# Mutational analysis of a minibinder against a ParB/Sulfiredoxin domain-containing protein

The target is a bacterial ParB/Sulfiredoxin domain-containing protein.

Target sequence: MDNYQIQLDKNPVTGFAVIDKDLVLAHEKVVESRFSSLKNYLESLKPYIILPSILVCNKTNVIIDGHHRYHALVSLGISEVPVTYLDYASKYIVVDPDEKISKERIVEAGLSGSLLEPKSSFHHIKDHNNNYYPIILLSTIYSVKNEFEQ

Starting binder sequence: QQFQSLASLVKFLKRLAKPIKKRGLKGSEGEKVLEKLFEMEFNDFFEDLKEAEEEGEETFEWNGRKYDTKSAKEFKKEYKKIVKELKQ

All structures and binding outcomes described here are computed predictions rather than laboratory measurements.

## The helical face and neighboring strand

The first variant combines the binder mutations V33D and F42I and ranks far lower than the starting design, which remains the current lead. Originally, V33 rests against target Y41, and F42 against target P134 and I136. The variant cannot be placed reliably on the target. Putting a charge into a hydrophobic contact and removing an aromatic ring could each contribute.

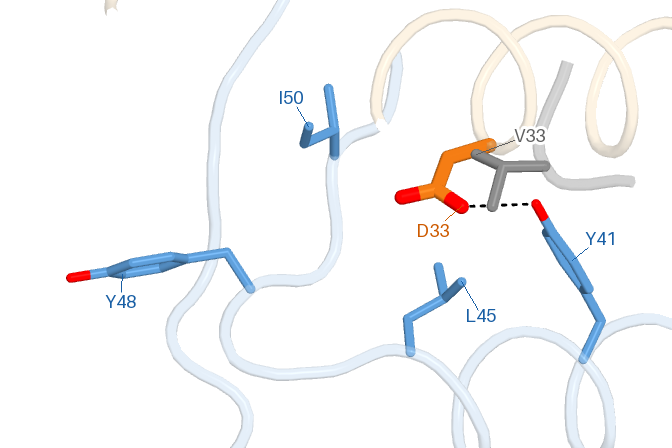
V33D near target Y41, L45 and I50, with the old side chain in gray, the new one in orange and target residues in blue. Only one of the repeated predictions is pictured each time, with dashes for its possible hydrogen bonds; some don't hold up in repeat predictions, and the text doesn't count them.

V10W, in binder helix 1, is predicted to diminish binding. Neither side chain makes a lasting contact with the target, so the effect is probably indirect. Binder F42 loses target I136, while binder D44 gains a salt bridge to target K119.

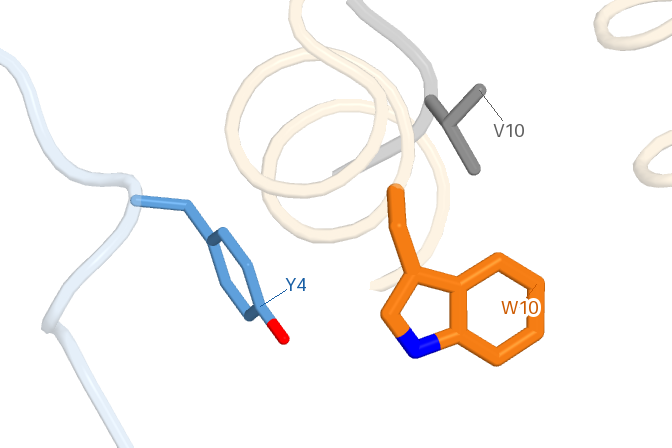
V10W, shown with target Y4.

With L9G, predicted affinity falls. The leucine lies against target P134, and glycine has no side chain to take its place; binder P19 and F42 also lose packing. Both the missing hydrophobic surface and glycine's tendency to loosen helices may matter.

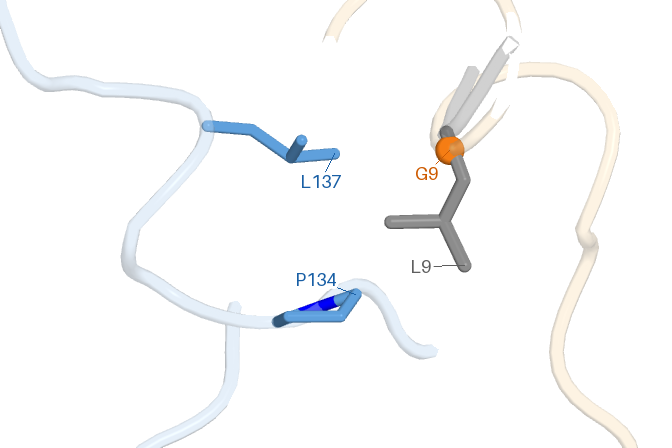
L9G beside target P134 and L137.

Y67F, in binder strand 2, leaves the ranking about unchanged and is not kept. The tyrosine only grazes target H124 and P134, and phenylalanine makes no consistent contact. Although contacts shift elsewhere, the hydroxyl appears dispensable.

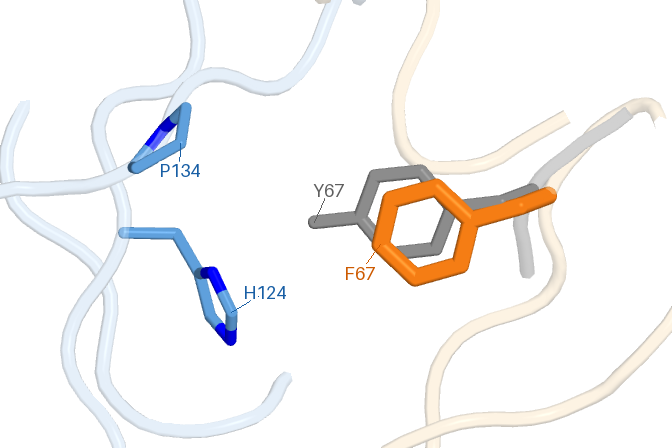
Y67F near target H124 and P134.

The variant carrying L16W and L37Y ranks lower. In helix 1, W16 retains target I141 and adds I50, while in helix 2, Y37 trades target Y41, I50 and L51 for P52 and I136. Binder R15 and P19 lose packing, suggesting that one or both larger rings crowd the interface.

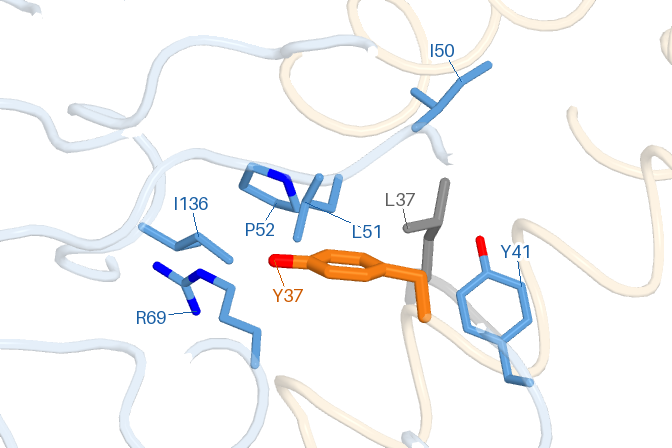
L37Y among target Y41, I50, L51, P52 and I136.

Predicted affinity is lower with F12M. The helix 1 phenylalanine spans target I136, L137 and I141, whereas methionine no longer reaches I141. A broad, rigid ring probably covers this hydrophobic patch better than a flexible chain.

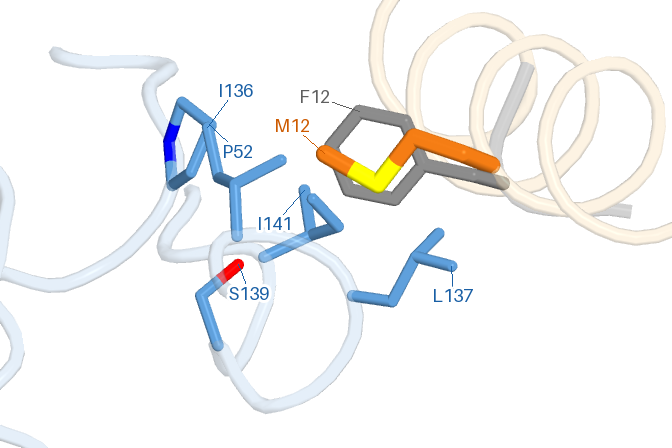
F12M against target I136, L137 and I141.

## Charged and polar positions around the hydrophobic center

Together, L16K and E41D are predicted to diminish binding sharply, and no dependable bound structure emerges. In the current lead, L16 contacts target I141, and E41 forms a salt bridge with target R69 while touching target I136. Burying a lysine could be costly, as could shortening the acidic side chain, but their effects cannot be separated.

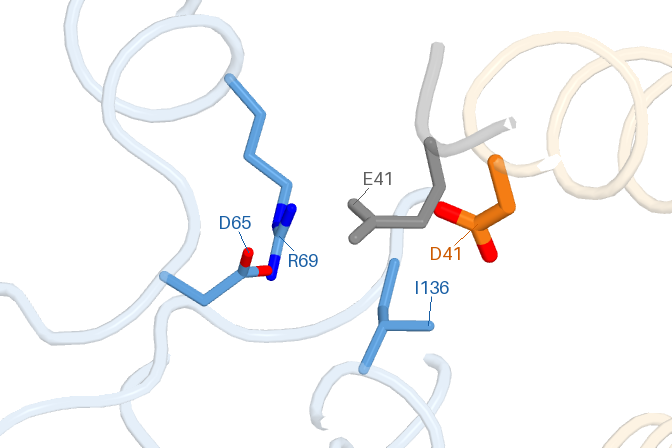
E41D near target D65, R69 and I136.

R65V, in binder strand 2, is predicted to boost binding, and this variant becomes the current lead. Valine gives up the arginine's salt bridge to target D96 but still sits against target H124 and Y132, and binder N63 gains a backbone hydrogen bond to target H124. Because β-branched residues favor strands, valine may steady this segment enough to outweigh the lost ion pair.

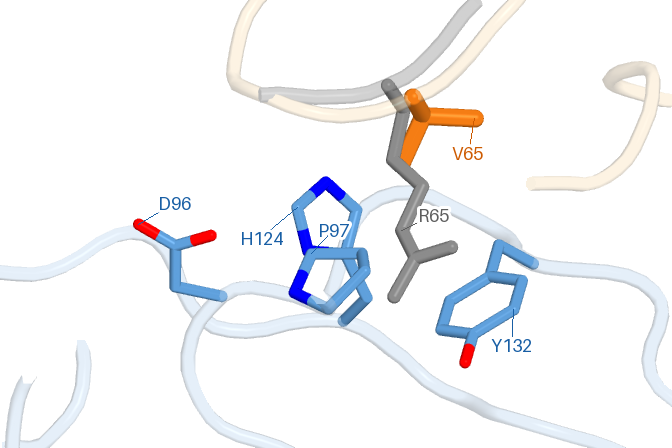
R65V with target D96, H124 and Y132.

Adding R15Q to this lead makes predicted affinity fall. The helix 1 arginine hydrogen-bonds to the backbone of target L137 and S139 and lies along target I141. Glutamine instead bonds to target Y4, and other helix 1 residues gain contacts near the target's N-terminus. These apparently do not replace the arginine's hold on the backbone.

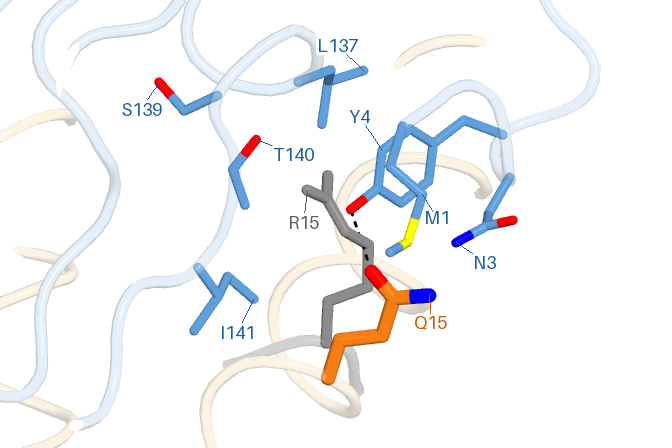
R15Q with target Y4, L137, S139 and I141.

R23F with E41K ranks about level with the current lead and is not retained. F23 replaces hydrogen bonds to target S143 with packing across target Y48, I50, S143 and V144. K41 reverses the local electrostatics, pairing with target D65 while sitting near the like-charged target R69. Either charge at binder position 41 thus meets both attraction and repulsion, which may explain the tolerance, although the mutations could also offset each other.

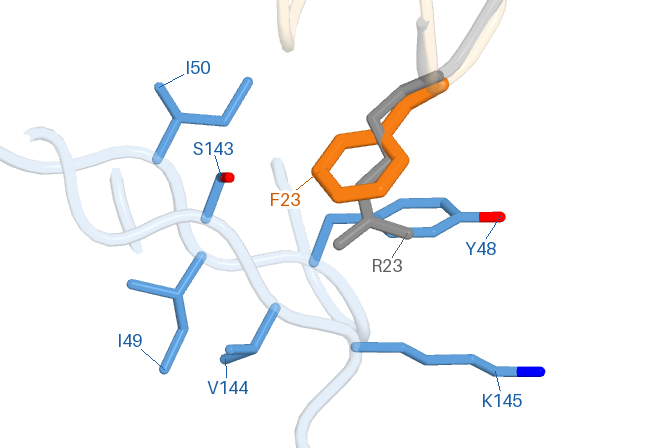
R23F beside target Y48, I50, S143 and V144.

Q2Y makes little difference to predicted affinity and is also set aside. In the binder's N-terminal loop, glutamine leans on target N130 and Y132, whereas tyrosine merely brushes that stretch. This position seems to contribute little.

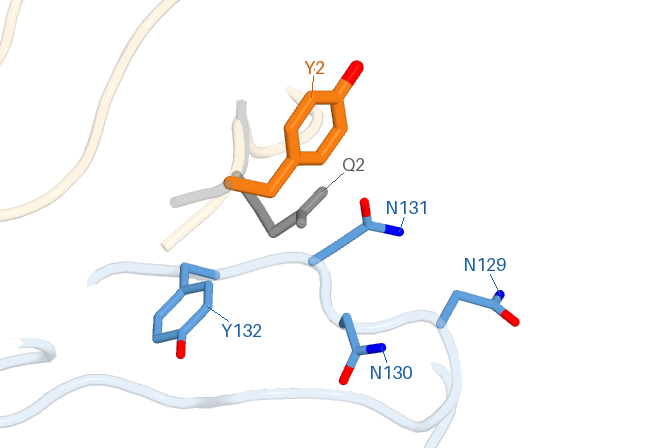
Q2Y near target N130, N131 and Y132.

## Helix 2 and the surface around target Y41

G30A combined with K36Q produces no appreciable change in rank, so the current lead stands. Binder position 30 has no regular partner on the target in either form. Q36 stays against target Y41 but lacks the lysine's hydrogen bond to target S37, which therefore looks unnecessary.

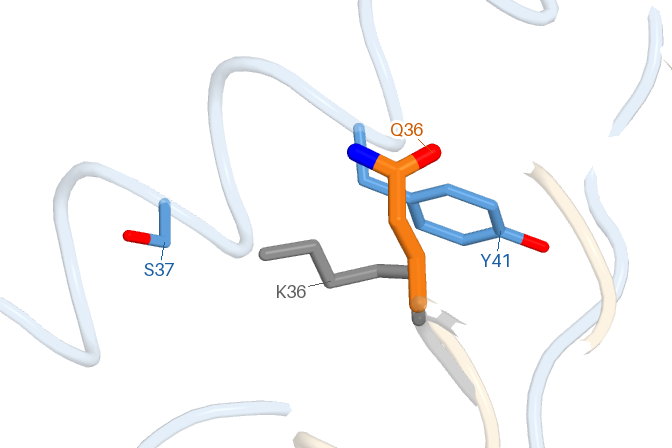
K36Q beside target S37 and Y41.

With L37K, predicted affinity falls steeply. The leucine occupies the hydrophobic surface around target Y41 and I50, and the lysine variant has no well-defined binding mode. The likely cause is the cost of stripping water from a charged group in a largely nonpolar site.

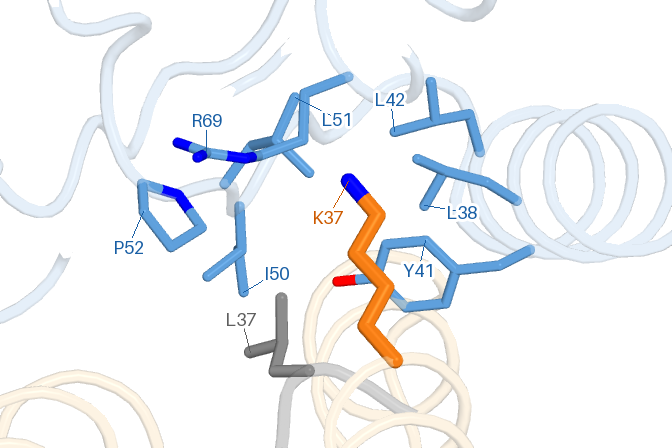
L37K laid onto the earlier design's pose, among target L38, Y41, I50 and L51.

K36L ranks lower than the current lead. Like glutamine, leucine keeps target Y41 and loses the bond to target S37, so that bond alone cannot account for the drop. A polar side chain may suit this position better, but the contacts do not settle the question.

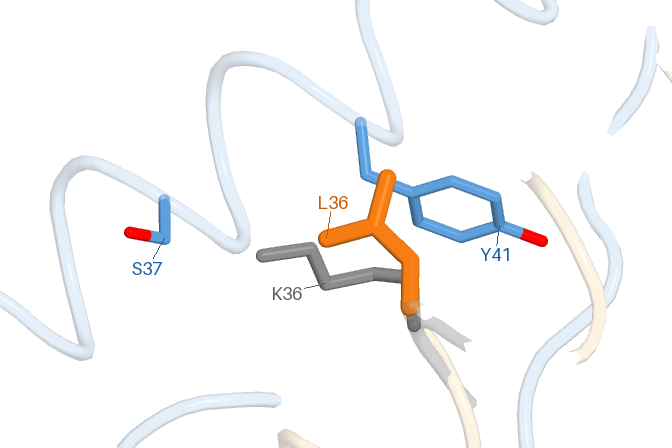
K36L beside target S37 and Y41.

## Helix 1 and its flanking loops

Predicted affinity is much lower with R15L. Leucine's side chain cannot hydrogen-bond to the backbone of target L137 and S139, and it only skims target I141. Taken with R15Q, this suggests that the site needs both the reach and the hydrogen-bond donors of arginine.

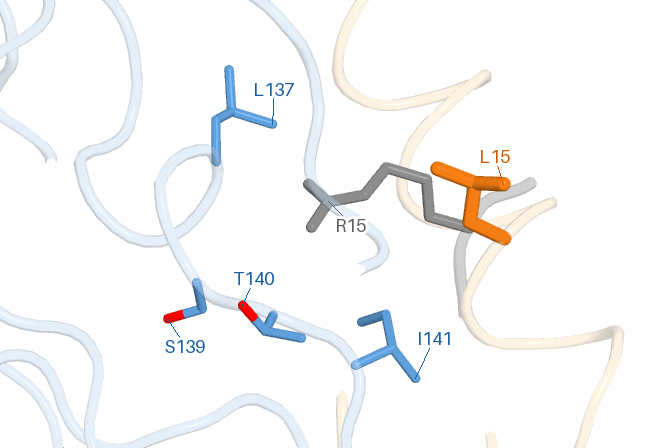
R15L near target L137, S139 and I141.

Pairing Q4P with R23M leaves predicted affinity roughly where it was, and neither is carried forward. Binder position 4 moves from target Y133 and P134 to Y132, whose backbone now bonds with that of binder S5. M23 gives up target S143 and V144 and nestles against target L45, Y48 and I50. As with R23F, nonpolar packing may compensate for lost hydrogen bonds.

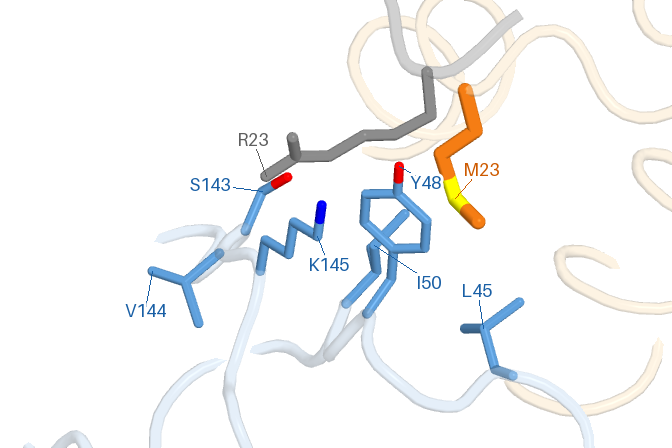
R23M with target L45, Y48, I50 and S143.

When L25F is combined with K36Q, predicted affinity rises, and the variant becomes the current lead. F25, in the loop between the binder's first two helices, contacts target L45 as leucine did, while Q36 again keeps target Y41 and releases target S37. Binder L16, I20 and V33 gain contacts with target P52, I50 and L45, respectively, though binder L37 and M40 lose some packing. Since K36Q brought no gain alongside G30A, the larger ring may be reseating the helices, but L25F is not tested alone.

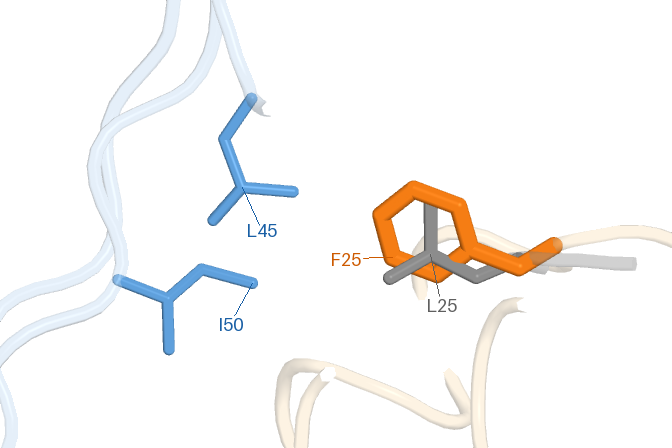
L25F near target L45 and I50.

V10L ranks lower than this new lead. Neither residue at position 10 engages the target consistently, yet the binder shifts, and its R15 leaves the backbone of target L137 and S139 for target Y4. Together with V10W, this suggests that extra bulk here disturbs how helix 1 sits.

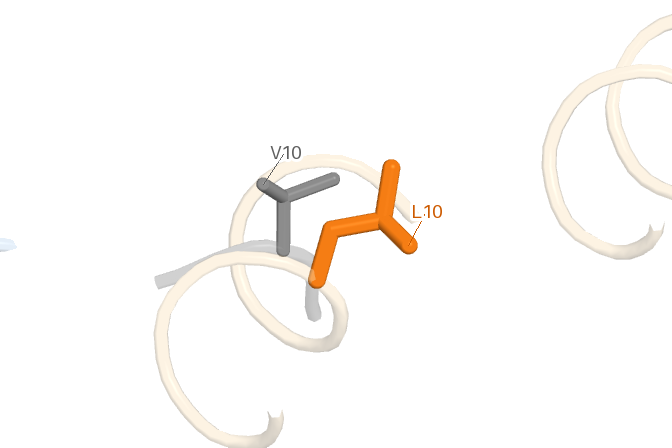
V10L, with no target residue close enough to be drawn.

## The interface as a whole

The best design overall carries L25F, K36Q and R65V, and it ranks far higher than the starting design.

Final binder sequence: QQFQSLASLVKFLKRLAKPIKKRGFKGSEGEKVLEQLFEMEFNDFFEDLKEAEEEGEETFEWNGVKYDTKSAKEFKKEYKKIVKELKQ

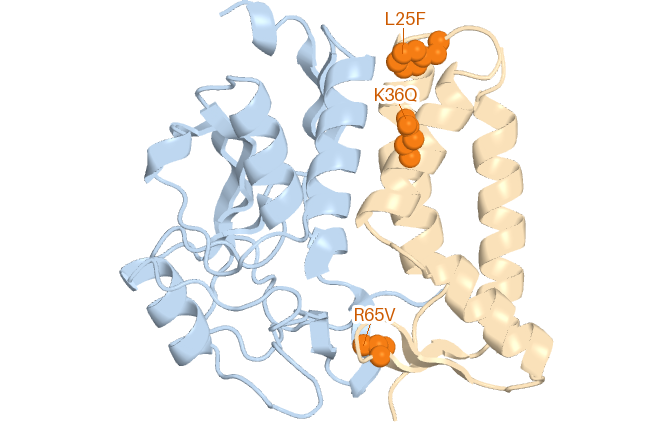
The final complex, with the target in pale blue, the binder in pale orange and side chains that differ from the start as orange spheres.

The predictions favor a closely fitted hydrophobic center. Binder L9, F12, L16 and F42 cover target P134, I136, L137 and I141, with phenylalanine preferred over methionine at position 12. Binder F25, V33 and L37 supply nonpolar side chains to target Y41 and L45. The best-supported polar requirement is arginine at binder position 15, reaching the backbone of target L137 and S139.

Around this center, the predictions favor valine over arginine at binder position 65, against target H124 and Y132, and glutamine or lysine over leucine at position 36. Binder positions 2 and 67 tolerate the changes tried, as do 4, 23, 30 and 41 in certain pairs. They argue against a charge at position 37, and possibly at 16 and 33, where the evidence comes only from paired mutations. Also best avoided are glycine at position 9, large aromatics at 16 and 37 together, and side chains bigger than valine at position 10, even though it makes no steady contact with the target.